Side-chain replacements in a minibinder against janus-B

The target is sex-regulated protein janus-B from the repleta group.

Target sequence: MKYPQVILPLRNTLNRYCLRNYATTKRTVQNLKNYPQVKLGDGKLLYLLISIYMHGETLFSRTVVQGGRAKKHPYLYAEIREELEELGLCSKVLGGGMMNINAKSQEMTIDGKCNTFGRADHHLTKEILLGTPEYKNFKITVGK

Starting binder sequence: QEVSDEELLERIREKFRELGFNFEKFYKSQGGDAKLIVNAYRVLKKYPSVLEEVKRKNRSLFILFQILQ

A model of the two together, with the target as the first chain:
């Protein structure tokens, strides 16, 4: 019995026991493919640049931009990781920062860093955002 | 009727970019073999019943096909 379901590590352990059968793999690939590449709000936000993938399949990782109003970046990541684990997905934080988004004027700034995860590549984040229908027409300024 | 190998590879590359995947990492993992990738895609699209065999023999190609659906 490999990877028993009897004991689940509930205390901050990454989910390393993704079951790999035909039906699970197909469903998990769809979850990975359909996860929002960009999830942001309006106003001042923390954000994380995150690589998401099926466990053991980093060849097919996706880079996603996820923001929220959590007090600190590790709290934001805890929320995102819980959601990803329910979808059978693993993740690695590539860095963090801050955003100030004005949806009315279609402007935003991206700057700052996360003390825990380091500074995200904000130019990559801008490139990702400009590739989406929601933000393709935004004036996006990368700060320090 | 049939799209050229080069055009089909570019469509696959563009789909990966749109979804946020790294096509070049996958491409290198297959030895940079454009013909392998394109031929596998054509076979799987024309004969979906071979998907089970592909899964058993080349998990990376199986995942590629699932992404491109």
């Amino acid at each position: 019995m490999k990877y028993p379901q009897v004991i689940l590590p509930l205390r901050n352990t990454l989910n390393r026991y993704c079951l790999r059968n035909y039906a699970t793999t197909k469903r998990t690939v769809q979850n990975l493919k359909n996860y929002p590449q960009v999830k942001l709000g309006d106003g001042k936000l923390l954000y994380l640049l995150i690589s998401i993938y099926m466990h053991g399949e980093t060849l097919f990782s996706r880079t996603v931009v996820q923001g929220g109003r959590a007090k600190k970046h590790p709290y934001l990541y805890a929320e995102i990781r819980e959601e990803l684990e329910e979808l059978g997905l693993c993740s690695k934080v590539l860095g963090g920062g801050m955003m100030n988004i004005n949806a009315k004027s279609q402007e935003m700034t991206i700057d700052g860093k996360c003390n825990t995860f380091g500074r995200a590549d904000h130019h990559l984040t801008k490139e990702i955002l400009l590739g989406t229908p929601e933000y393709k027409n935004f004036k996006i300024t990368v700060g320090k | 009727q049939e799209v050229s190998d080069e055009e089909l590879l570019e469509r696959i590359r563009e789909k990966f970019r749109e979804l946020g995947f790294n096509f070049e990492k996958f491409y290198k993992s297959q030895g940079g073999d454009a013909k392998l990738i394109v031929n596998a895609y054509r076979v799987l699209k024309k004969y979906p019943s071979v998907l089970e065999e592909v899964k058993r023999k080349n998990r990376s190609l199986f995942i590629l096909f699932q992404i491109l659906q």

All structures and binding outcomes described here come from computation, and none has been measured.

The first mutant carries Phe21Tyr and Ile63Tyr, and it should bind far less avidly than the starting design, our initial baseline. In that design, the binder's loop residue Phe21 rests against target Leu32, Phe60, Ser61 and Arg62, while Ile63, in helix 5, meets target Val29, Glu57 and Phe60. The mutant cannot be placed reliably on the target. An added hydroxyl or a bulkier side chain may fit poorly around Phe60, but we cannot tell which replacement is responsible.

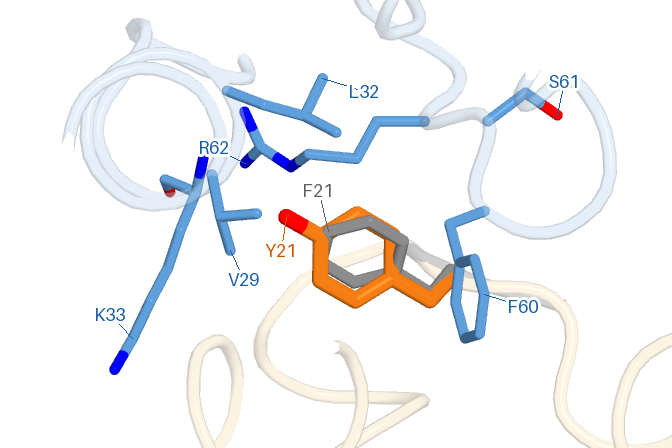
Phe21Tyr, overlaid on the earlier pose near target Leu32, Phe60 and Arg62, with the old side chain gray, the new one orange and target residues blue. Each close-up shows one of several predicted models, with close polar atoms joined by dashes; the description keeps to bonds found in a majority of the models.

When introduced into this binder, Lys55Phe is predicted to improve binding greatly. The lysine, in helix 4, lies against target Tyr22 alone, whereas phenylalanine also reaches Asn21 and Thr25. Binder Glu53 gains a contact with target Ile7 as well. A rigid ring probably covers this patch better than a flexible, charged chain. This mutant becomes the baseline.

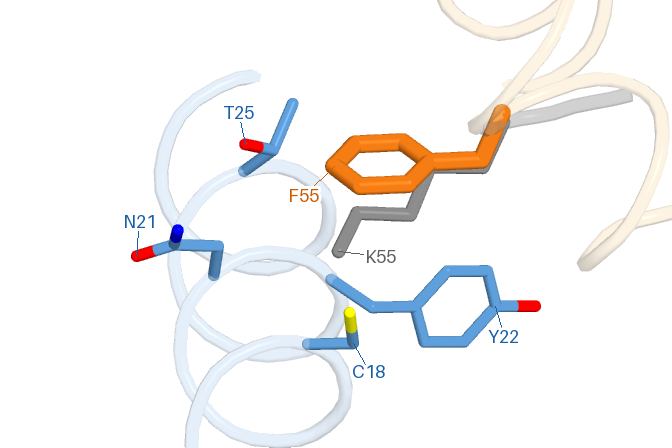
Lys55Phe beside target Asn21, Tyr22 and Thr25, with the old binder overlaid on the new pose.

Leu19Met with Ile67Thr probably makes a much worse binder. Leu19, in helix 1, touches target Lys33 and forms a backbone hydrogen bond to Arg62. Ile67, in helix 5, forms one to Lys33 and leans on Phe60. No dependable pose emerges for the mutant. Threonine is more polar than isoleucine and methionine more flexible than leucine, so either could loosen the fit.

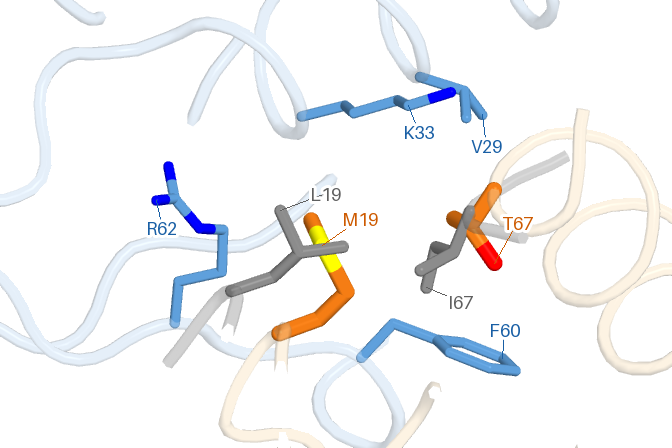
Leu19Met and Ile67Thr with target Val29, Lys33, Phe60 and Arg62.

When Ile63Asp is modeled, the complex is strongly destabilized. The baseline isoleucine nestles among target Val29, Met54, Glu57 and Phe60. Aspartate keeps only the Phe60 packing and brings a negative charge close to Glu57. Binder Arg59 loses its salt bridge to that glutamate, and binder Ser60 and Glu53 lose contacts too. Charge repulsion and the loss of nonpolar surface are the likely costs.

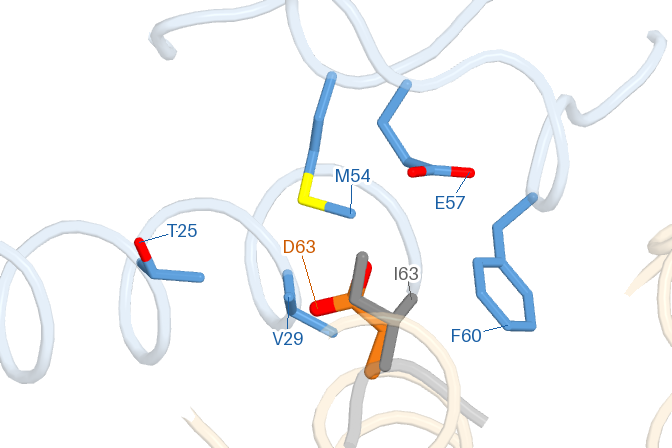
Ile63Asp among target Val29, Met54, Glu57 and Phe60.

With Glu53Gln and Leu64Ile, predicted binding goes down. In helix 4, Gln53 does not maintain the glutamate's contact with target Ile7. In helix 5, Ile64 presses on target Phe60, which leucine only grazes. However, the pose shifts, and binder Phe16 comes away from Phe60. A local gain may thus be paid for elsewhere, though the two replacements cannot be judged separately.

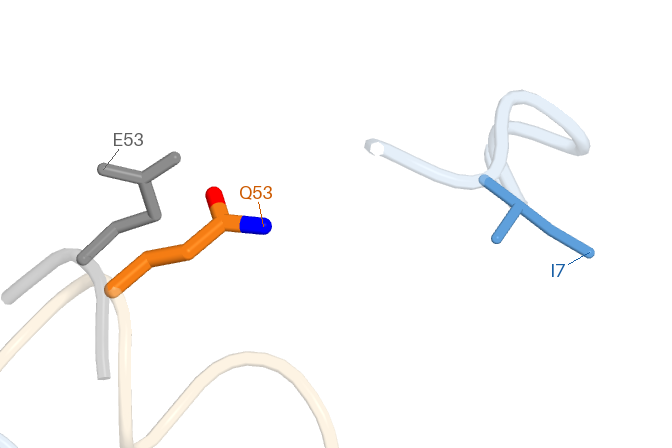
Glu53Gln and target Ile7.

The mutant with Glu52Tyr and Arg59His is expected to bind less tightly than the baseline. Glu52, in helix 4, forms a salt bridge with target Arg11 and touches Tyr22; tyrosine gives up the bridge and lies against Cys18, Leu19 and Tyr22. In helix 5, histidine only brushes target Thr25 and Glu57, losing the salt bridge that Arg59 makes with Glu57. The Glu53 contact with target Ile7 also goes. The added packing apparently does not cover these losses.

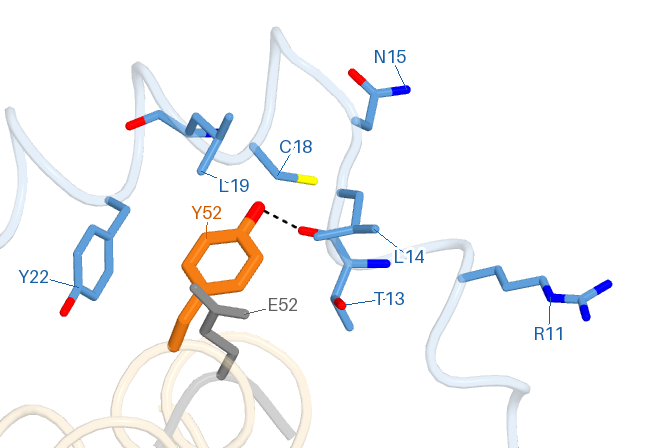
Glu52Tyr near target Arg11, Cys18, Leu19 and Tyr22.

The binder with Leu51Gln should bind more avidly than the baseline. This helix 4 leucine hardly reaches target Tyr22, while glutamine settles against it. An amide plausibly suits a tyrosine, which offers both a flat ring and a polar hydroxyl. The gain comes even though binder Leu19 leaves target Lys33 and binder Glu53 leaves target Ile7, so those contacts appear dispensable. The new baseline carries Lys55Phe and Leu51Gln.

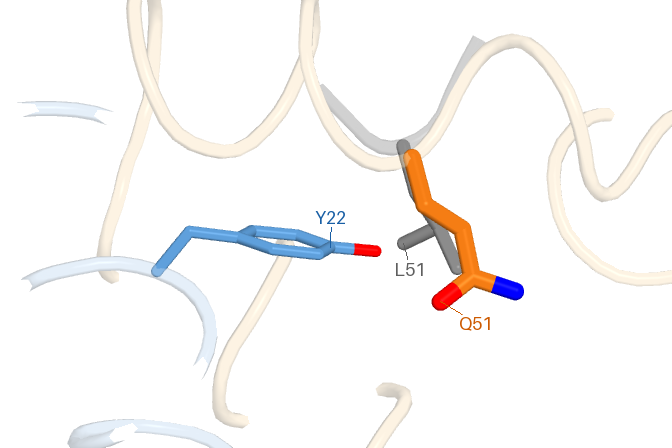
Leu51Gln beside target Tyr22.

Introducing Leu19Asn impairs predicted binding. Both residues make the same backbone hydrogen bond to target Arg62, so the contacts do not explain the result. Asparagine is less favorable in helices than leucine and might unsettle helix 1, but that is conjecture.

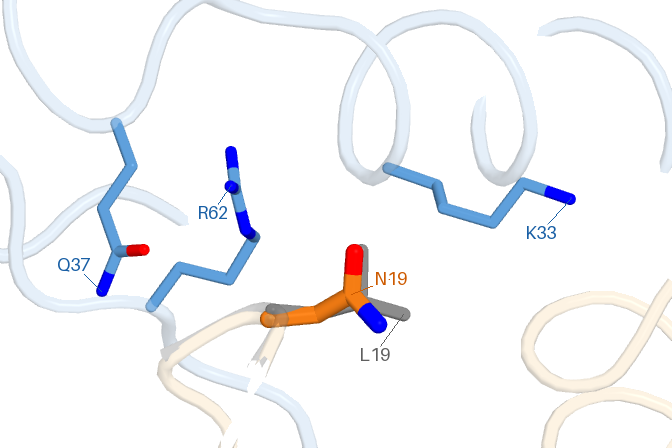
Leu19Asn near target Lys33, Gln37 and Arg62.

Glu52Phe with Gln66Met is probably a neutral change. Phe52 extends the glutamate's contact with target Tyr22 to Cys18 and Leu19, but binder Gln51 loses its packing on Tyr22. In helix 5, Met66 stays against target Lys26 and Val29 while giving up the backbone hydrogen bond that glutamine makes with Gln30. Gains and losses may cancel, and the baseline is kept.

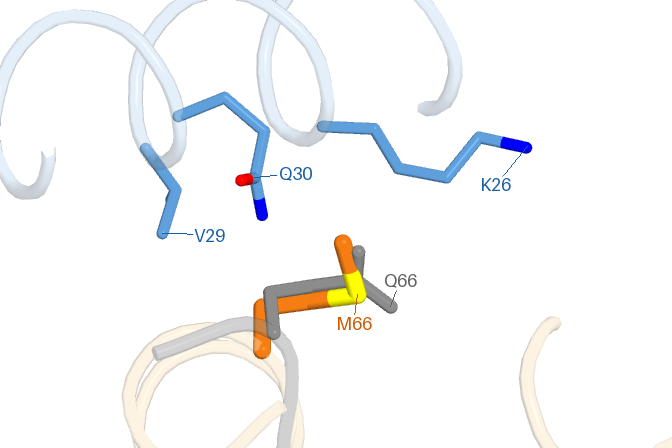
Gln66Met with target Lys26, Val29 and Gln30.

Modeling Gly20Gln together with Ile63Leu gives a much less stable complex. Gly20, in the loop after helix 1, pairs its backbone with that of target Thr63. Glutamine loses this hydrogen bond and instead touches and bonds to Gln37. Leu63 keeps target Met54 and Phe60 but trades Thr25 and Val29 for Glu57. Although binder Leu19 regains target Lys33, hydrogen bonds from binder Leu19, Lys25 and Arg59 to target Arg62, Thr58 and Thr25, respectively, disappear. Either replacement could start this wider disturbance.

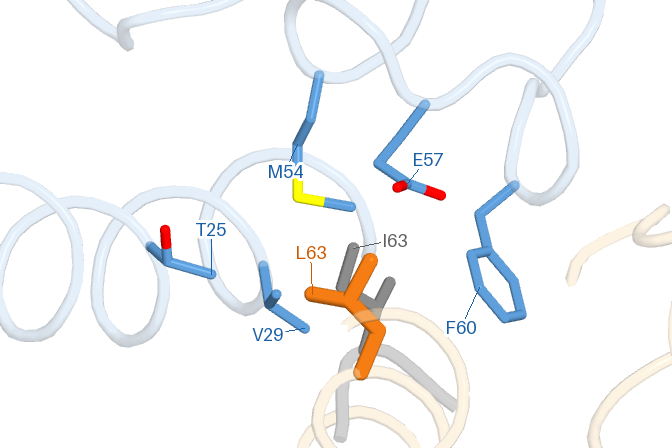
Ile63Leu among target Thr25, Val29, Met54, Glu57 and Phe60.

With Gly20Arg alone, predicted binding drops sharply. Arginine preserves the backbone pairing with target Thr63, adds packing against Gln37, Thr63 and Ile128, and forms a salt bridge with Glu127. Yet in helix 4, Gln51 slips off target Tyr22, and Phe55 off Asn21 and Thr25. Accommodating a side chain in this loop may change how the whole binder sits. New contacts at the replaced residue are therefore a poor guide on their own.

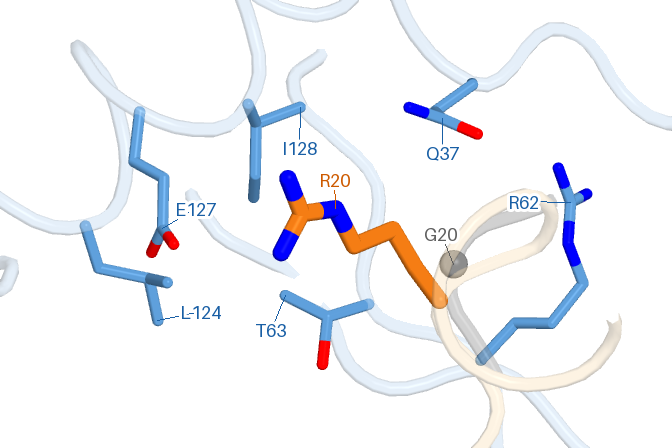
Gly20Arg near target Gln37, Thr63, Glu127 and Ile128.

The Phe21Glu mutant is expected to bind far less tightly than the baseline. The binder's phenylalanine lies among target Leu32, Lys33, Phe60 and Arg62, and with glutamate no trustworthy pose is found. Two positive neighbors might seem to invite an acid, but lysine and arginine also have long nonpolar stems. Together with the tyrosine mutant, this suggests a site suited to a plain hydrophobic ring.

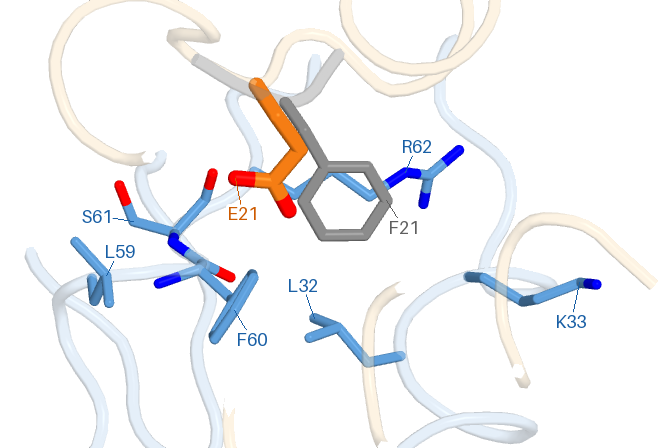
Phe21Glu, overlaid on the earlier pose near target Leu32, Lys33, Phe60 and Arg62.

The binder with Asn22Gly and Gln66Glu should bind more avidly than the baseline. Loop residue Asn22 scarcely meets target Ser61, whereas glycine forms a backbone-to-backbone hydrogen bond with it, perhaps because glycine can adopt conformations that other residues resist. Glu66 keeps the glutamine's contacts with target Lys26, Val29 and Gln30 and adds a further hydrogen bond to Gln30. Meanwhile binder Lys25 loses its bond to target Thr58, and binder Arg59 and Phe62 lose their hold on target Thr25. Neither replacement can be credited alone, and both join the baseline.

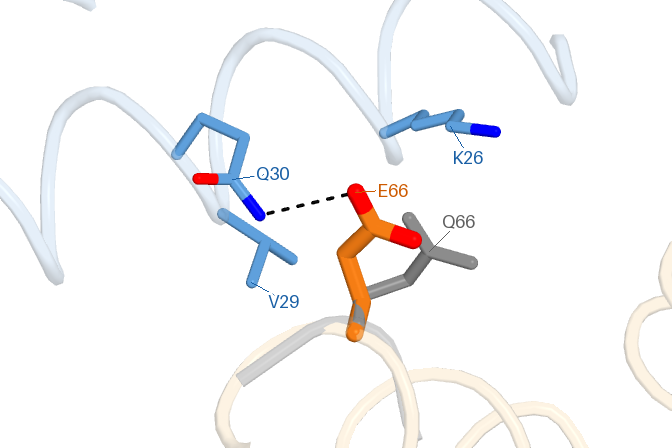
Gln66Glu with target Lys26, Val29 and Gln30.

In this binder, Gly20Asn is predicted to impair binding severely. Asparagine touches target Gln37 and bonds to the backbone of Thr63, but the pairing of the two backbones is gone. Binder Phe21, Phe62 and Leu64 gain contacts, while Glu66 loses its added hydrogen bond to target Gln30 and Gln69 its backbone bond to Lys33. Since arginine keeps the Thr63 pairing and still fares badly, the common problem is more likely the presence of a side chain at position 20.

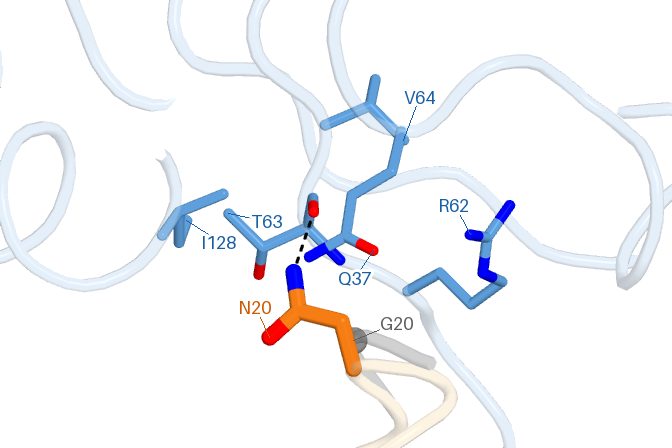
Gly20Asn near target Gln37, Arg62 and Thr63.

Phe62Tyr is probably neutral for binding. The helix 5 phenylalanine touches target Tyr22 and Lys26, and tyrosine retains only Tyr22. The position seems to have room for a hydroxyl without profiting from it. The baseline keeps phenylalanine.

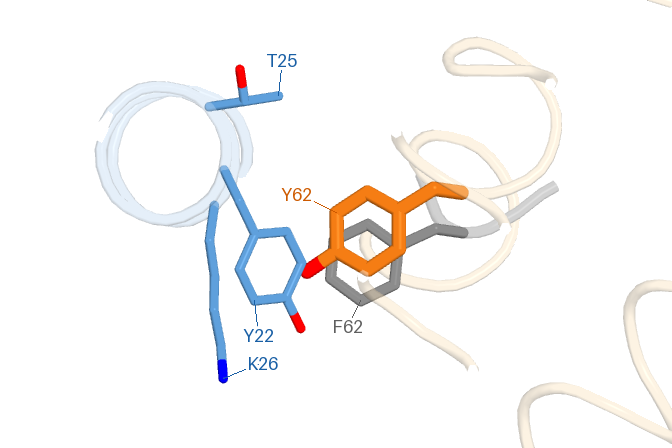
Phe62Tyr beside target Tyr22, Thr25 and Lys26.

When Leu44Ala is modeled, the complex is destabilized. Neither residue at this helix 3 position makes a lasting contact with the target. Binder Phe62 gains a contact with target Thr25, but Gln51 loses a hydrogen bond that it makes to target Tyr22 in the baseline. The effect is presumably indirect, with the leucine supporting the fold that positions the contacting helices.

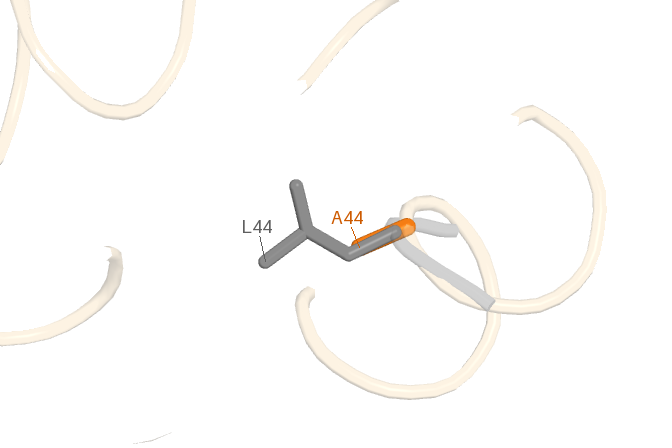
Leu44Ala, with the old binder overlaid on the new pose and no target residue close enough to be drawn.

The best design overall carries Asn22Gly, Leu51Gln, Lys55Phe and Gln66Glu. It is predicted to bind far better than the starting design, and its interface is modeled with confidence.

Final binder sequence: QEVSDEELLERIREKFRELGFGFEKFYKSQGGDAKLIVNAYRVLKKYPSVQEEVFRKNRSLFILFEILQ

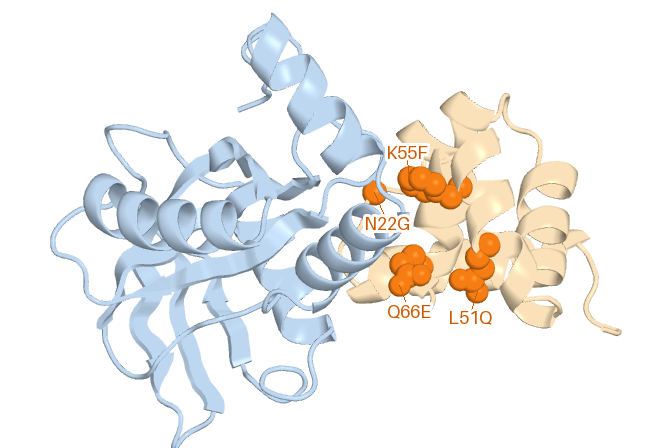
The final complex, with the target pale blue, the binder pale orange and side chains that differ from the start as orange spheres.

The predictions favor a largely hydrophobic center around target Phe60, supplied by binder Phe16, Phe21, Phe26, Ile63 and Ile67. Phenylalanine at 21 and isoleucine at 63 are preferred to every alternative tried, although some of those came paired with other replacements. Beside this center, the favored loop has glycine at 20 and 22, pairing its backbone with target Thr63 and Ser61, and it follows a leucine at 19.

Around target Tyr22, the predictions favor an aromatic ring at binder position 55, the largest gain seen, and a glutamine at 51 that can both pack and hydrogen bond. Position 62 accepts phenylalanine or tyrosine. The best design also has Arg59 opposite target Glu57 and Glu66 opposite target Gln30, though neither was tested in isolation.

The predictions argue against an acid at binder position 21 or 63, a side chain at 20, asparagine at 19 and trimming Leu44 to alanine. They also caution against adding local contacts at the expense of those that hold the rest of the binder in place.